Target, an alpha/beta hydrolase from Devosia: MTTVLFIHSAGAQDPGEGSSALLENLRAALPDGMKLEAPLMPQPDNPEAELWIAACQSAITGIEDEFVIVGHSLGGSTVLQTLARFGLPVNLKGVVTLASPFWGAPGWEYAAYALPPEEATKLLQLPRLIMLLGDEDDTVTADHLDRYKAILPNAETKSLPGIDHEAAEAAPDILAAIGSIEGA

Starting design, a 63-residue minibinder: QSKRVFSFKNRKEAQEELDKLEDKYYKLKKKKEKNPGSKEISKQMDDALDDYMKAHKIFLKMP

This is the structural model for those sequences.
């Protein structure tokens, strides 16, 4: 049994909002032998970095199975901060991010969400880090993956044809990434 | 690190405690902005986050 931990983007978590369409499609396509955990994140319309990190960490420590984390947008940035701060659990098999901003890029200078380089070195020990970005994403542009790769050379980056920031149709790409982590 | 231990009868009780811990964190953050060098306020903020993590972990496992 493999658990997939899904960390939402910022914004409303109701049907039709934020990560909800992606999450619904992922849940519907989830293979047998996997289970999906998608905790609601605190105050998603006004996210506080330290509370999001705390919620993410509490979810991680509650997982006894081998697991993979999937983070969408702010959720992916939060996953990286959480693991950099608290370390990599032994049962974590890999991280998949989708459309996750590099905080510190032009227009993205909010320091509370940044991944400090000194903490980032812990992430070099991830068994797998797969960073996905849609080529039609008008919110997070391709330079964000370049910036992540510069501080995390172990990251495997991939551009997804025809995928926008909401990424509703990206569930197959996420499942392919999870499959490659499990096959390793 | 906080020594608090949490137990809840139901999800509503757990959610109420999470709301209180979030509010406590925001109040401490406001105090920190007015006194950015305070190690005491920083420790109180860390303890509030630790309490939040403990309570949140229990909440996630509730039916």
């Amino acid at each position: 049994m493999t658990t997939v931990l899904f960390i939402h983007s910022a914004g409303a978590q109701d049907p039709g909002e934020g990560s909800s369409a992606l999450l619904e499609n992922l849940r519907a396509a989830l293979p047998d032998g996997m289970k999906l955990e998608a905790p609601l994140m605190p105050q998603p319309d006004n996210p506080e970095a330290e509370l999001w990190i705390a919620a993410c960490q509490s979810a991680i420590t509650g997982i006894e199975d081998e697991f993979v984390i999937v983070g969408h947008s702010l959720g992916g940035s939060t996953v990286l901060q959480t693991l950099a701060r608290f370390g990599l659990p032994v049962n974590l098999k890999g991280v998949v991010t989708l459309a996750s901003p590099f905080w510190g890029a032009p227009g993205w200078e909010y320091a509370a969400y940044a991944l400090p380089p000194e903490e980032a070195t812990k992430l070099l020990q991830l068994p797998r880090l797969i960073m996905l970005l849609g080529d039609e994403d008008d919110t997070v542009t391709a330079d964000h993956l370049d910036r992540y790769k510069a501080i995390l050379p172990n990251a495997e980056t991939k551009s997804l044809p025809g995928i926008d920031h909401e990424a509703a149709e990206a569930a197959p790409d996420i499942l392919a990434a999870i499959g490659s982590i499990e096959g390793a | 690190q906080s020594k608090r231990v949490f137990s809840f009868k139901n999800r509503k009780e757990a959610q109420e405690e999470l709301d209180k811990l979030e509010d406590k964190y925001y109040k401490l953050k406001k105090k920190k902005e007015k006194n950015p060098g305070s190690k005491e306020i920083s420790k109180q903020m860390d303890d509030a986050l630790d309490d939040y993590m403990k309570a949140h972990k229990i909440f996630l496992k509730m039916p």

The site centred on the target helix spanning Glu50 to Gly62, with Phe86 and the loop residues Gln43 and Glu48 alongside. The binder's first helix faced the loop, and its second lay along the target helix. All structures and binding effects described here were computed, not measured.

Step 1 was Glu22→Tyr + Leu60→Val. Binder Glu22 had hydrogen-bonded to target Gln43, and Leu60 had rested on target Ala59. Predicted affinity fell far below that of the starting design, which remained the incumbent, or best design so far. No reliable pose emerged. Tyrosine may have been too bulky or valine too short, but the effects could not be separated.

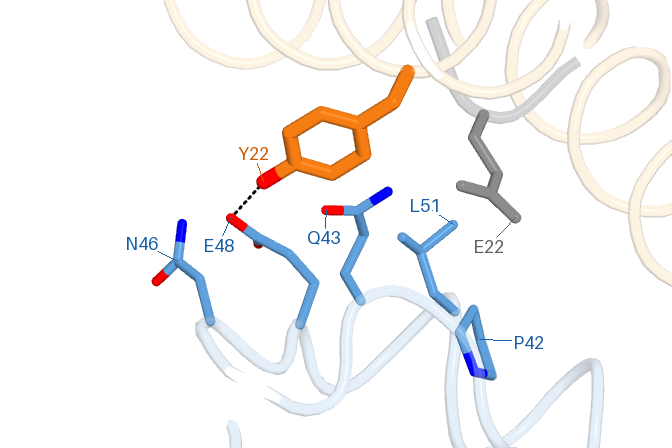
Glu22→Tyr near target Pro42, Gln43, Asn46, Glu48 and Leu51, with the old side chain gray, the new one orange and target residues blue. In every panel, a dashed line is a polar contact in that particular model; only those that persist from model to model count as bonds in the text.

Step 2 was Met53→Tyr + His56→Met. The methionine had touched target Ala54, Gln57, Ser58 and Phe86, while the histidine lay against target Ala55 and hydrogen-bonded to Ser58. The pair severely impaired predicted binding and was dropped. Tyr53 made hydrogen bonds to target Ser58 and Thr61 but left Ala54 and Phe86. Met56 kept the packing without the hydrogen bond, and binder Lys57 lost target Thr61. The new bonds apparently could not repay these losses.

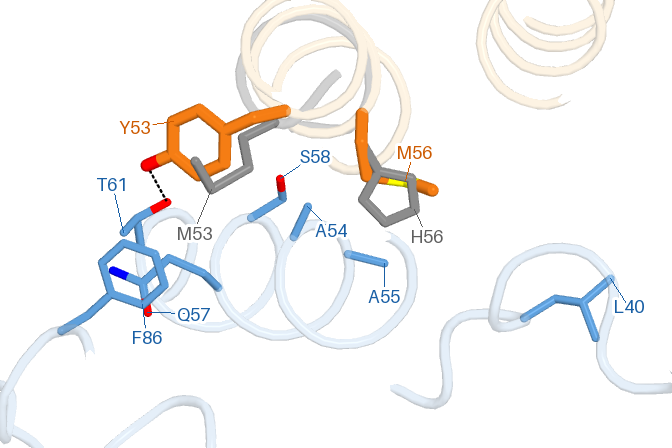
Met53→Tyr + His56→Met near target Ala54, Ala55, Gln57, Ser58, Thr61 and Phe86.

Step 3, Lys31→Gln + Lys43→Ser, replaced binder lysines that had no lasting contact with the target. Computed affinity turned out higher, and the variant became the incumbent. Neither new residue engaged the target, so the contacts did not explain the gain.

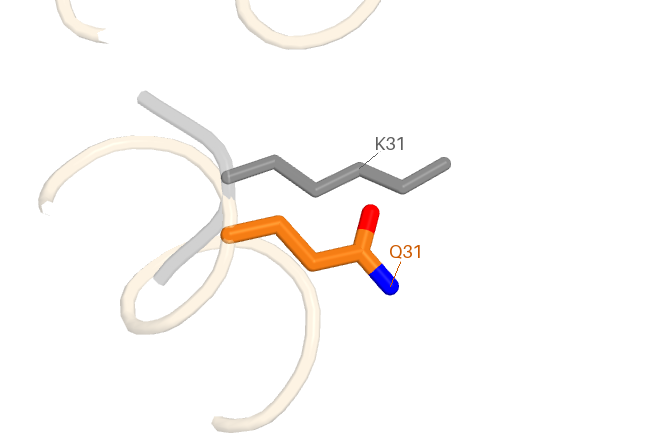
Lys31→Gln, with no target residue near enough to draw.

Step 4 was Tyr26→Leu. The tyrosine had leaned on target Gln43, Glu48 and Leu51 and hydrogen-bonded to the Asn46 backbone. Following this edit, the binder was predicted to bind more tightly, and the leucine was carried forward. It kept the same packing partners without the hydrogen bond, while binder Tyr52 lost target Leu51. A smaller nonpolar side chain may have fitted more easily beside the loop.

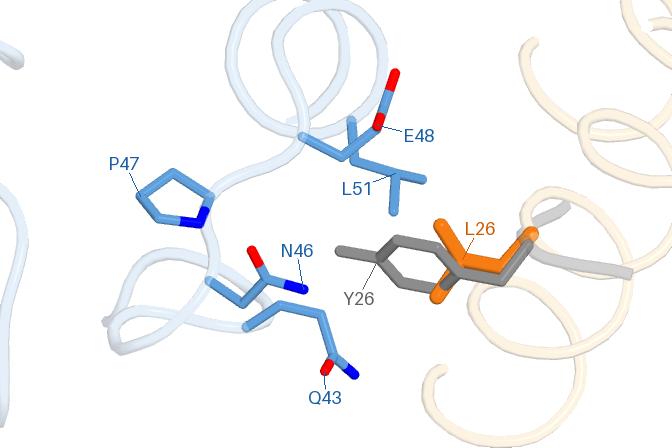
Tyr26→Leu beside target Gln43, Asn46, Pro47, Glu48 and Leu51.

Step 5 was Glu22→Trp + His56→Tyr. In the incumbent, Glu22 touched target Pro42 and Leu51 and bonded to Gln43, while His56 held target Ala55 and Ser58. The binder bearing both edits greatly underperformed the incumbent in the prediction. It was modelled on another surface, with Trp22 by target Asp143, Asp146, Arg147 and Ala150, and Tyr56 by target Phe102, Trp103 and Pro117. The original site perhaps lacked room for one or both larger rings.

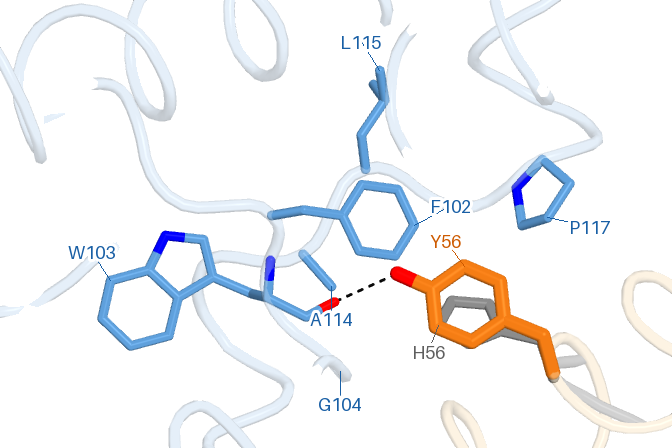
His56→Tyr near target Phe102, Trp103 and Pro117, with the incumbent laid onto the variant's pose.

Step 6 was Leu49→Lys + His56→Ile. The leucine had touched target Glu50, and the histidine target Ala55 and Ser58. As modelled, the variant seemed to bind far less strongly than the incumbent, and it could not be placed with confidence. Isoleucine could not supply histidine's hydrogen bond, though the added charge may also have mattered.

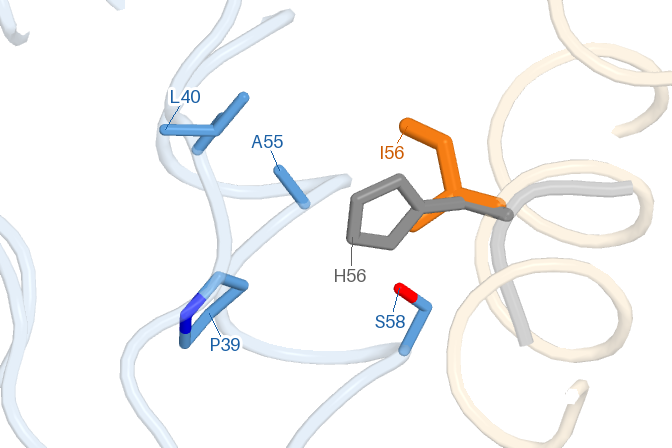
His56→Ile laid onto the incumbent's pose, near target Pro39, Leu40, Ala55 and Ser58.

Step 7, His56→Lys + Lys61→Tyr, changed the binder's partners for target Ser58 and Gly62, respectively. Predicted affinity decreased sharply relative to the incumbent, and the pose was uncertain. A flexible lysine may have been a poor substitute for a compact ring, but the tyrosine's share was unknown.

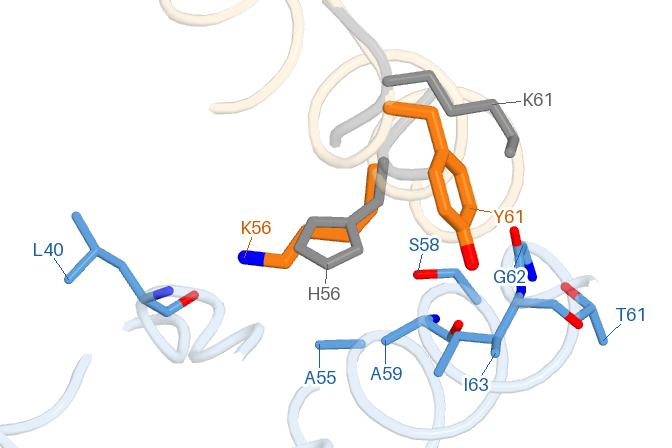
His56→Lys + Lys61→Tyr laid onto the incumbent's pose, near target Ala55, Ser58, Thr61 and Gly62.

Step 8 was His56→Trp + Leu60→Val. The histidine had covered target Ala55 and Ser58, and the leucine target Pro39 and Ala59. Together the edits greatly weakened computed binding and were discarded. With no dependable structure to inspect, crowding by tryptophan and lost reach with valine were both plausible.

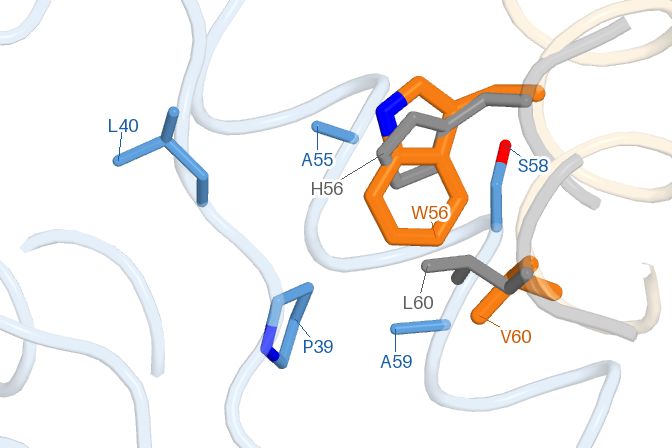
His56→Trp + Leu60→Val near target Pro39, Leu40, Ala55, Ser58 and Ala59.

Step 9 was Tyr25→Arg, replacing a ring that had lain across target Glu48, Glu50 and Leu51. Predicted affinity came out far lower than the incumbent's, and no convincing pose was found. Although the nearby glutamates might seem to invite a positive charge, this single edit suggested that the ring's packing mattered more.

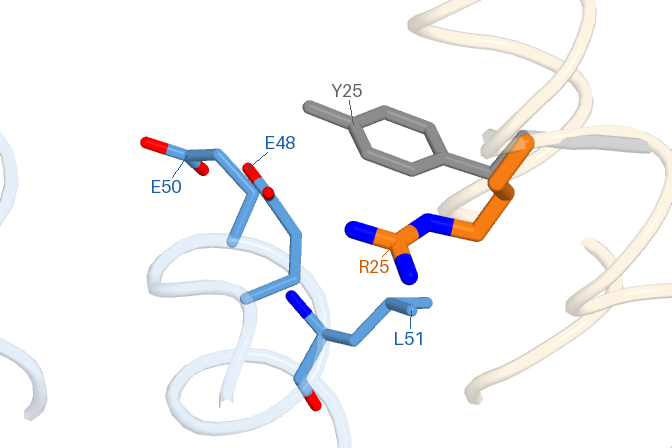
Tyr25→Arg laid onto the incumbent's pose, beside target Glu48, Glu50 and Leu51.

Step 10 was Glu22→Ile + Ala48→Thr. The glutamate had contacted target Pro42, Gln43 and Leu51, whereas binder Ala48 had no regular target partner. With these edits the binder was expected to bind more tightly, and it became the incumbent. Ile22 nestled against target Gln43 and Leu51, Thr48 stayed out of contact, and binder Leu26 lost its target contacts. Nonpolar packing may have outweighed the lost hydrogen bond, but neither edit was tested alone.

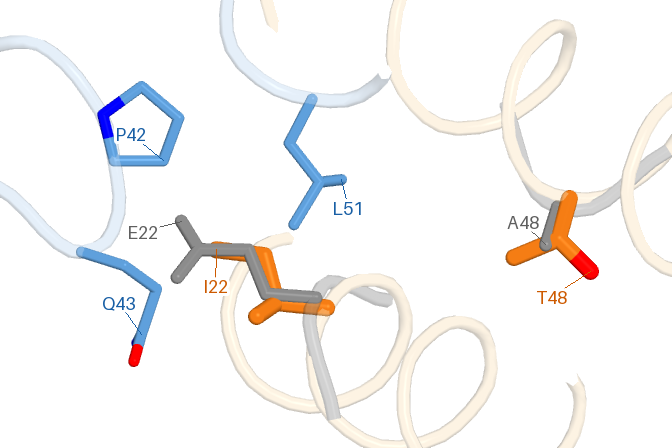
Glu22→Ile + Ala48→Thr, with target Pro42, Gln43 and Leu51.

Step 11 was Leu60→Phe + Lys61→His. The leucine had sat against target Pro39 and Ala59, and the lysine against target Gly62. The resulting binder fell far short of the incumbent in predicted binding. Phe60 also reached target Glu37, and His61 bonded to the backbone of target Gly62, a residue that binder Lys57 no longer touched. Contacts were mostly gained, leaving the decline unexplained.

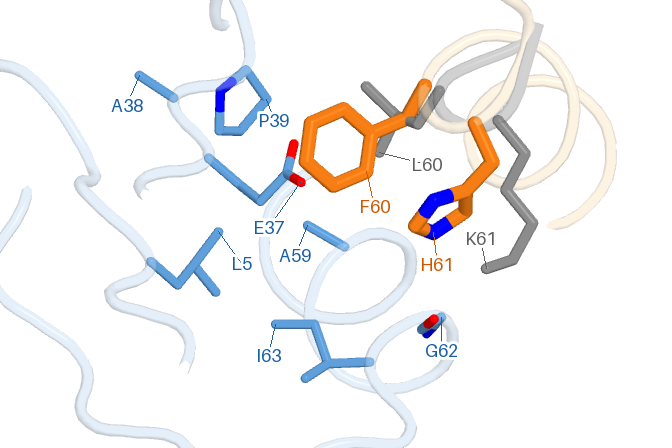
Leu60→Phe + Lys61→His near target Glu37, Pro39, Ala59 and Gly62.

Step 12, Leu60→Thr + Lys61→Leu, altered the same partners of target Pro39, Ala59 and Gly62. In the prediction, the variant appeared to bind much less strongly than the incumbent. Leu61 still met target Gly62, but Thr60 had no persistent contact. Losing the hydrophobic packing at binder position 60 was a likely contributor.

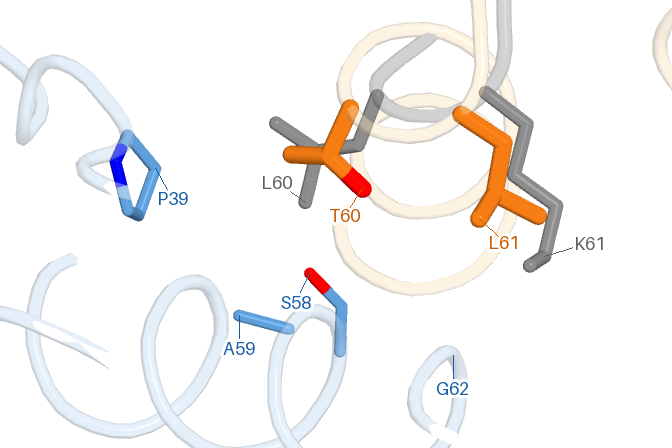
Leu60→Thr + Lys61→Leu near target Pro39, Ser58, Ala59 and Gly62.

Step 13 was Leu49→Phe + Tyr52→Ile. The leucine had touched target Glu50 and Leu51, and the tyrosine had covered target Ala54 and Ala55. Modelled affinity dropped steeply relative to the incumbent, with no trustworthy pose. Shifting the aromatic bulk along the binder helix may have spoiled the fit.

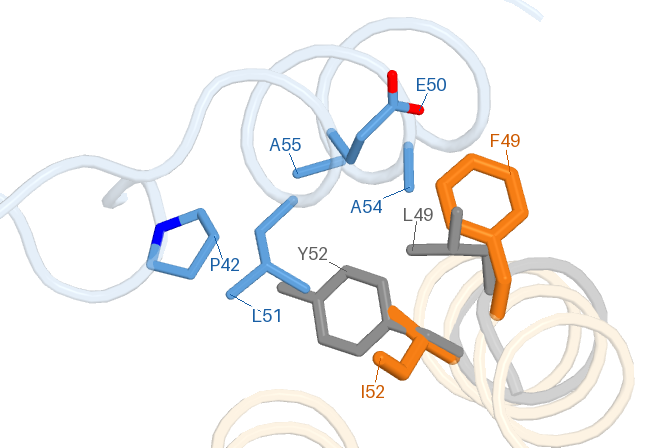
Leu49→Phe + Tyr52→Ile near target Pro42, Glu50, Leu51, Ala54 and Ala55.

Step 14 was Lys29→Thr + Lys57→Leu. Binder Lys29 had formed a salt bridge with target Glu48, and Lys57 had touched target Thr61 and Gly62, bonding to the Thr61 backbone. The pair left predicted binding about unchanged, so the incumbent stayed. Thr29 only grazed target Glu48, and Leu57 kept just the packing against target Thr61. The polar links may have been dispensable, or offset by renewed loop contacts from binder Ile22 and Leu26.

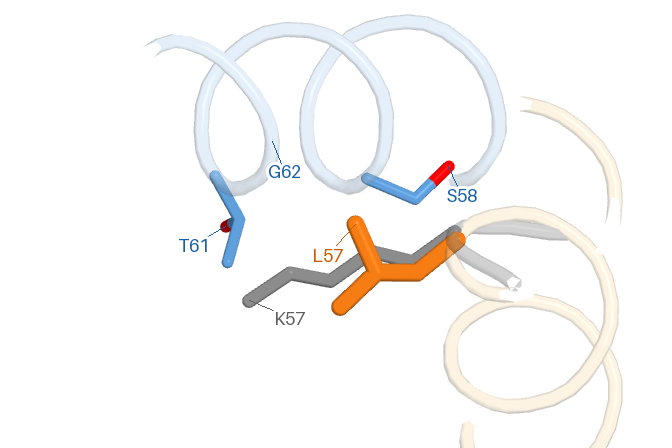
Lys57→Leu beside target Ser58, Thr61 and Gly62.

Step 15, Leu49→Glu + Tyr52→Trp, replaced side chains that had rested on target Glu50, Leu51, Ala54 and Ala55. Computed affinity proved far lower than the incumbent's, and the binder's placement was unresolved. Repulsion from target Glu50, tryptophan's bulk, or both could have been responsible.

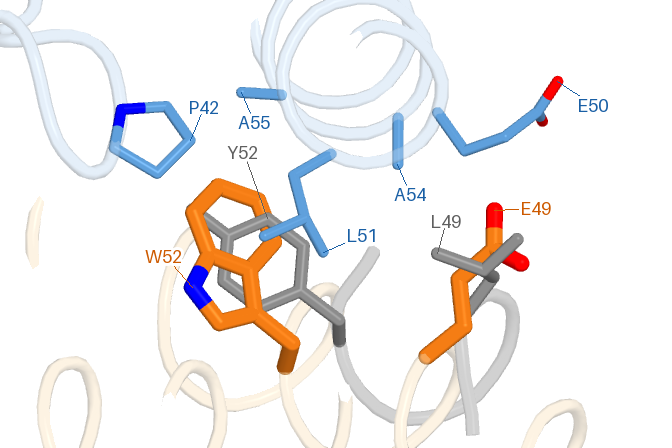
Leu49→Glu + Tyr52→Trp near target Pro42, Glu50, Leu51, Ala54 and Ala55.

The best design overall came from step 10 and was predicted to bind far better than the start. It carried Glu22→Ile + Tyr26→Leu + Lys31→Gln + Lys43→Ser + Ala48→Thr.

Final sequence: QSKRVFSFKNRKEAQEELDKLIDKYLKLKKQKEKNPGSKEISSQMDDTLDDYMKAHKIFLKMP

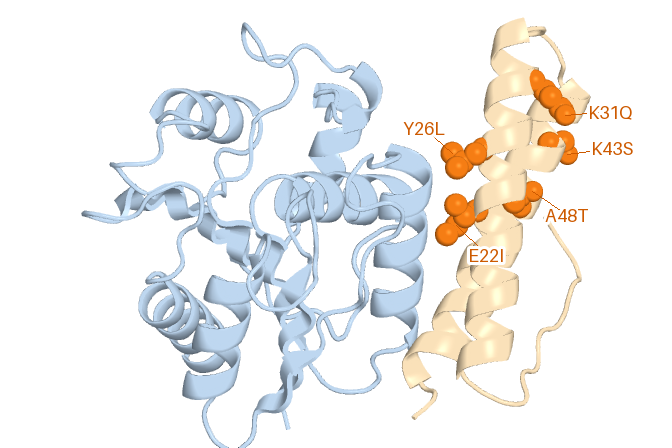
The final complex, with the target pale blue, the binder pale orange and side chains that differ from the start as orange spheres.

On the binder's first helix, the predictions favored Tyr25 over target Glu48, Glu50 and Leu51, with medium-sized nonpolar side chains at binder positions 22 and 26. On the second, they favored Leu49 against target Glu50 and Leu51, Tyr52 over target Ala54 and Ala55, Met53 reaching target Phe86, His56 bonded to target Ser58, and Leu60 against target Pro39 and Ala59. Binder Lys29 and Lys57 appeared replaceable, while Lys61 was never changed alone.

The predictions disfavored arginine at binder position 25. They also disfavored every variant that put a large ring at 22, put a charge or a ring at 49, or replaced Tyr52, Met53, His56 or Leu60, although those cautions all rested on paired edits.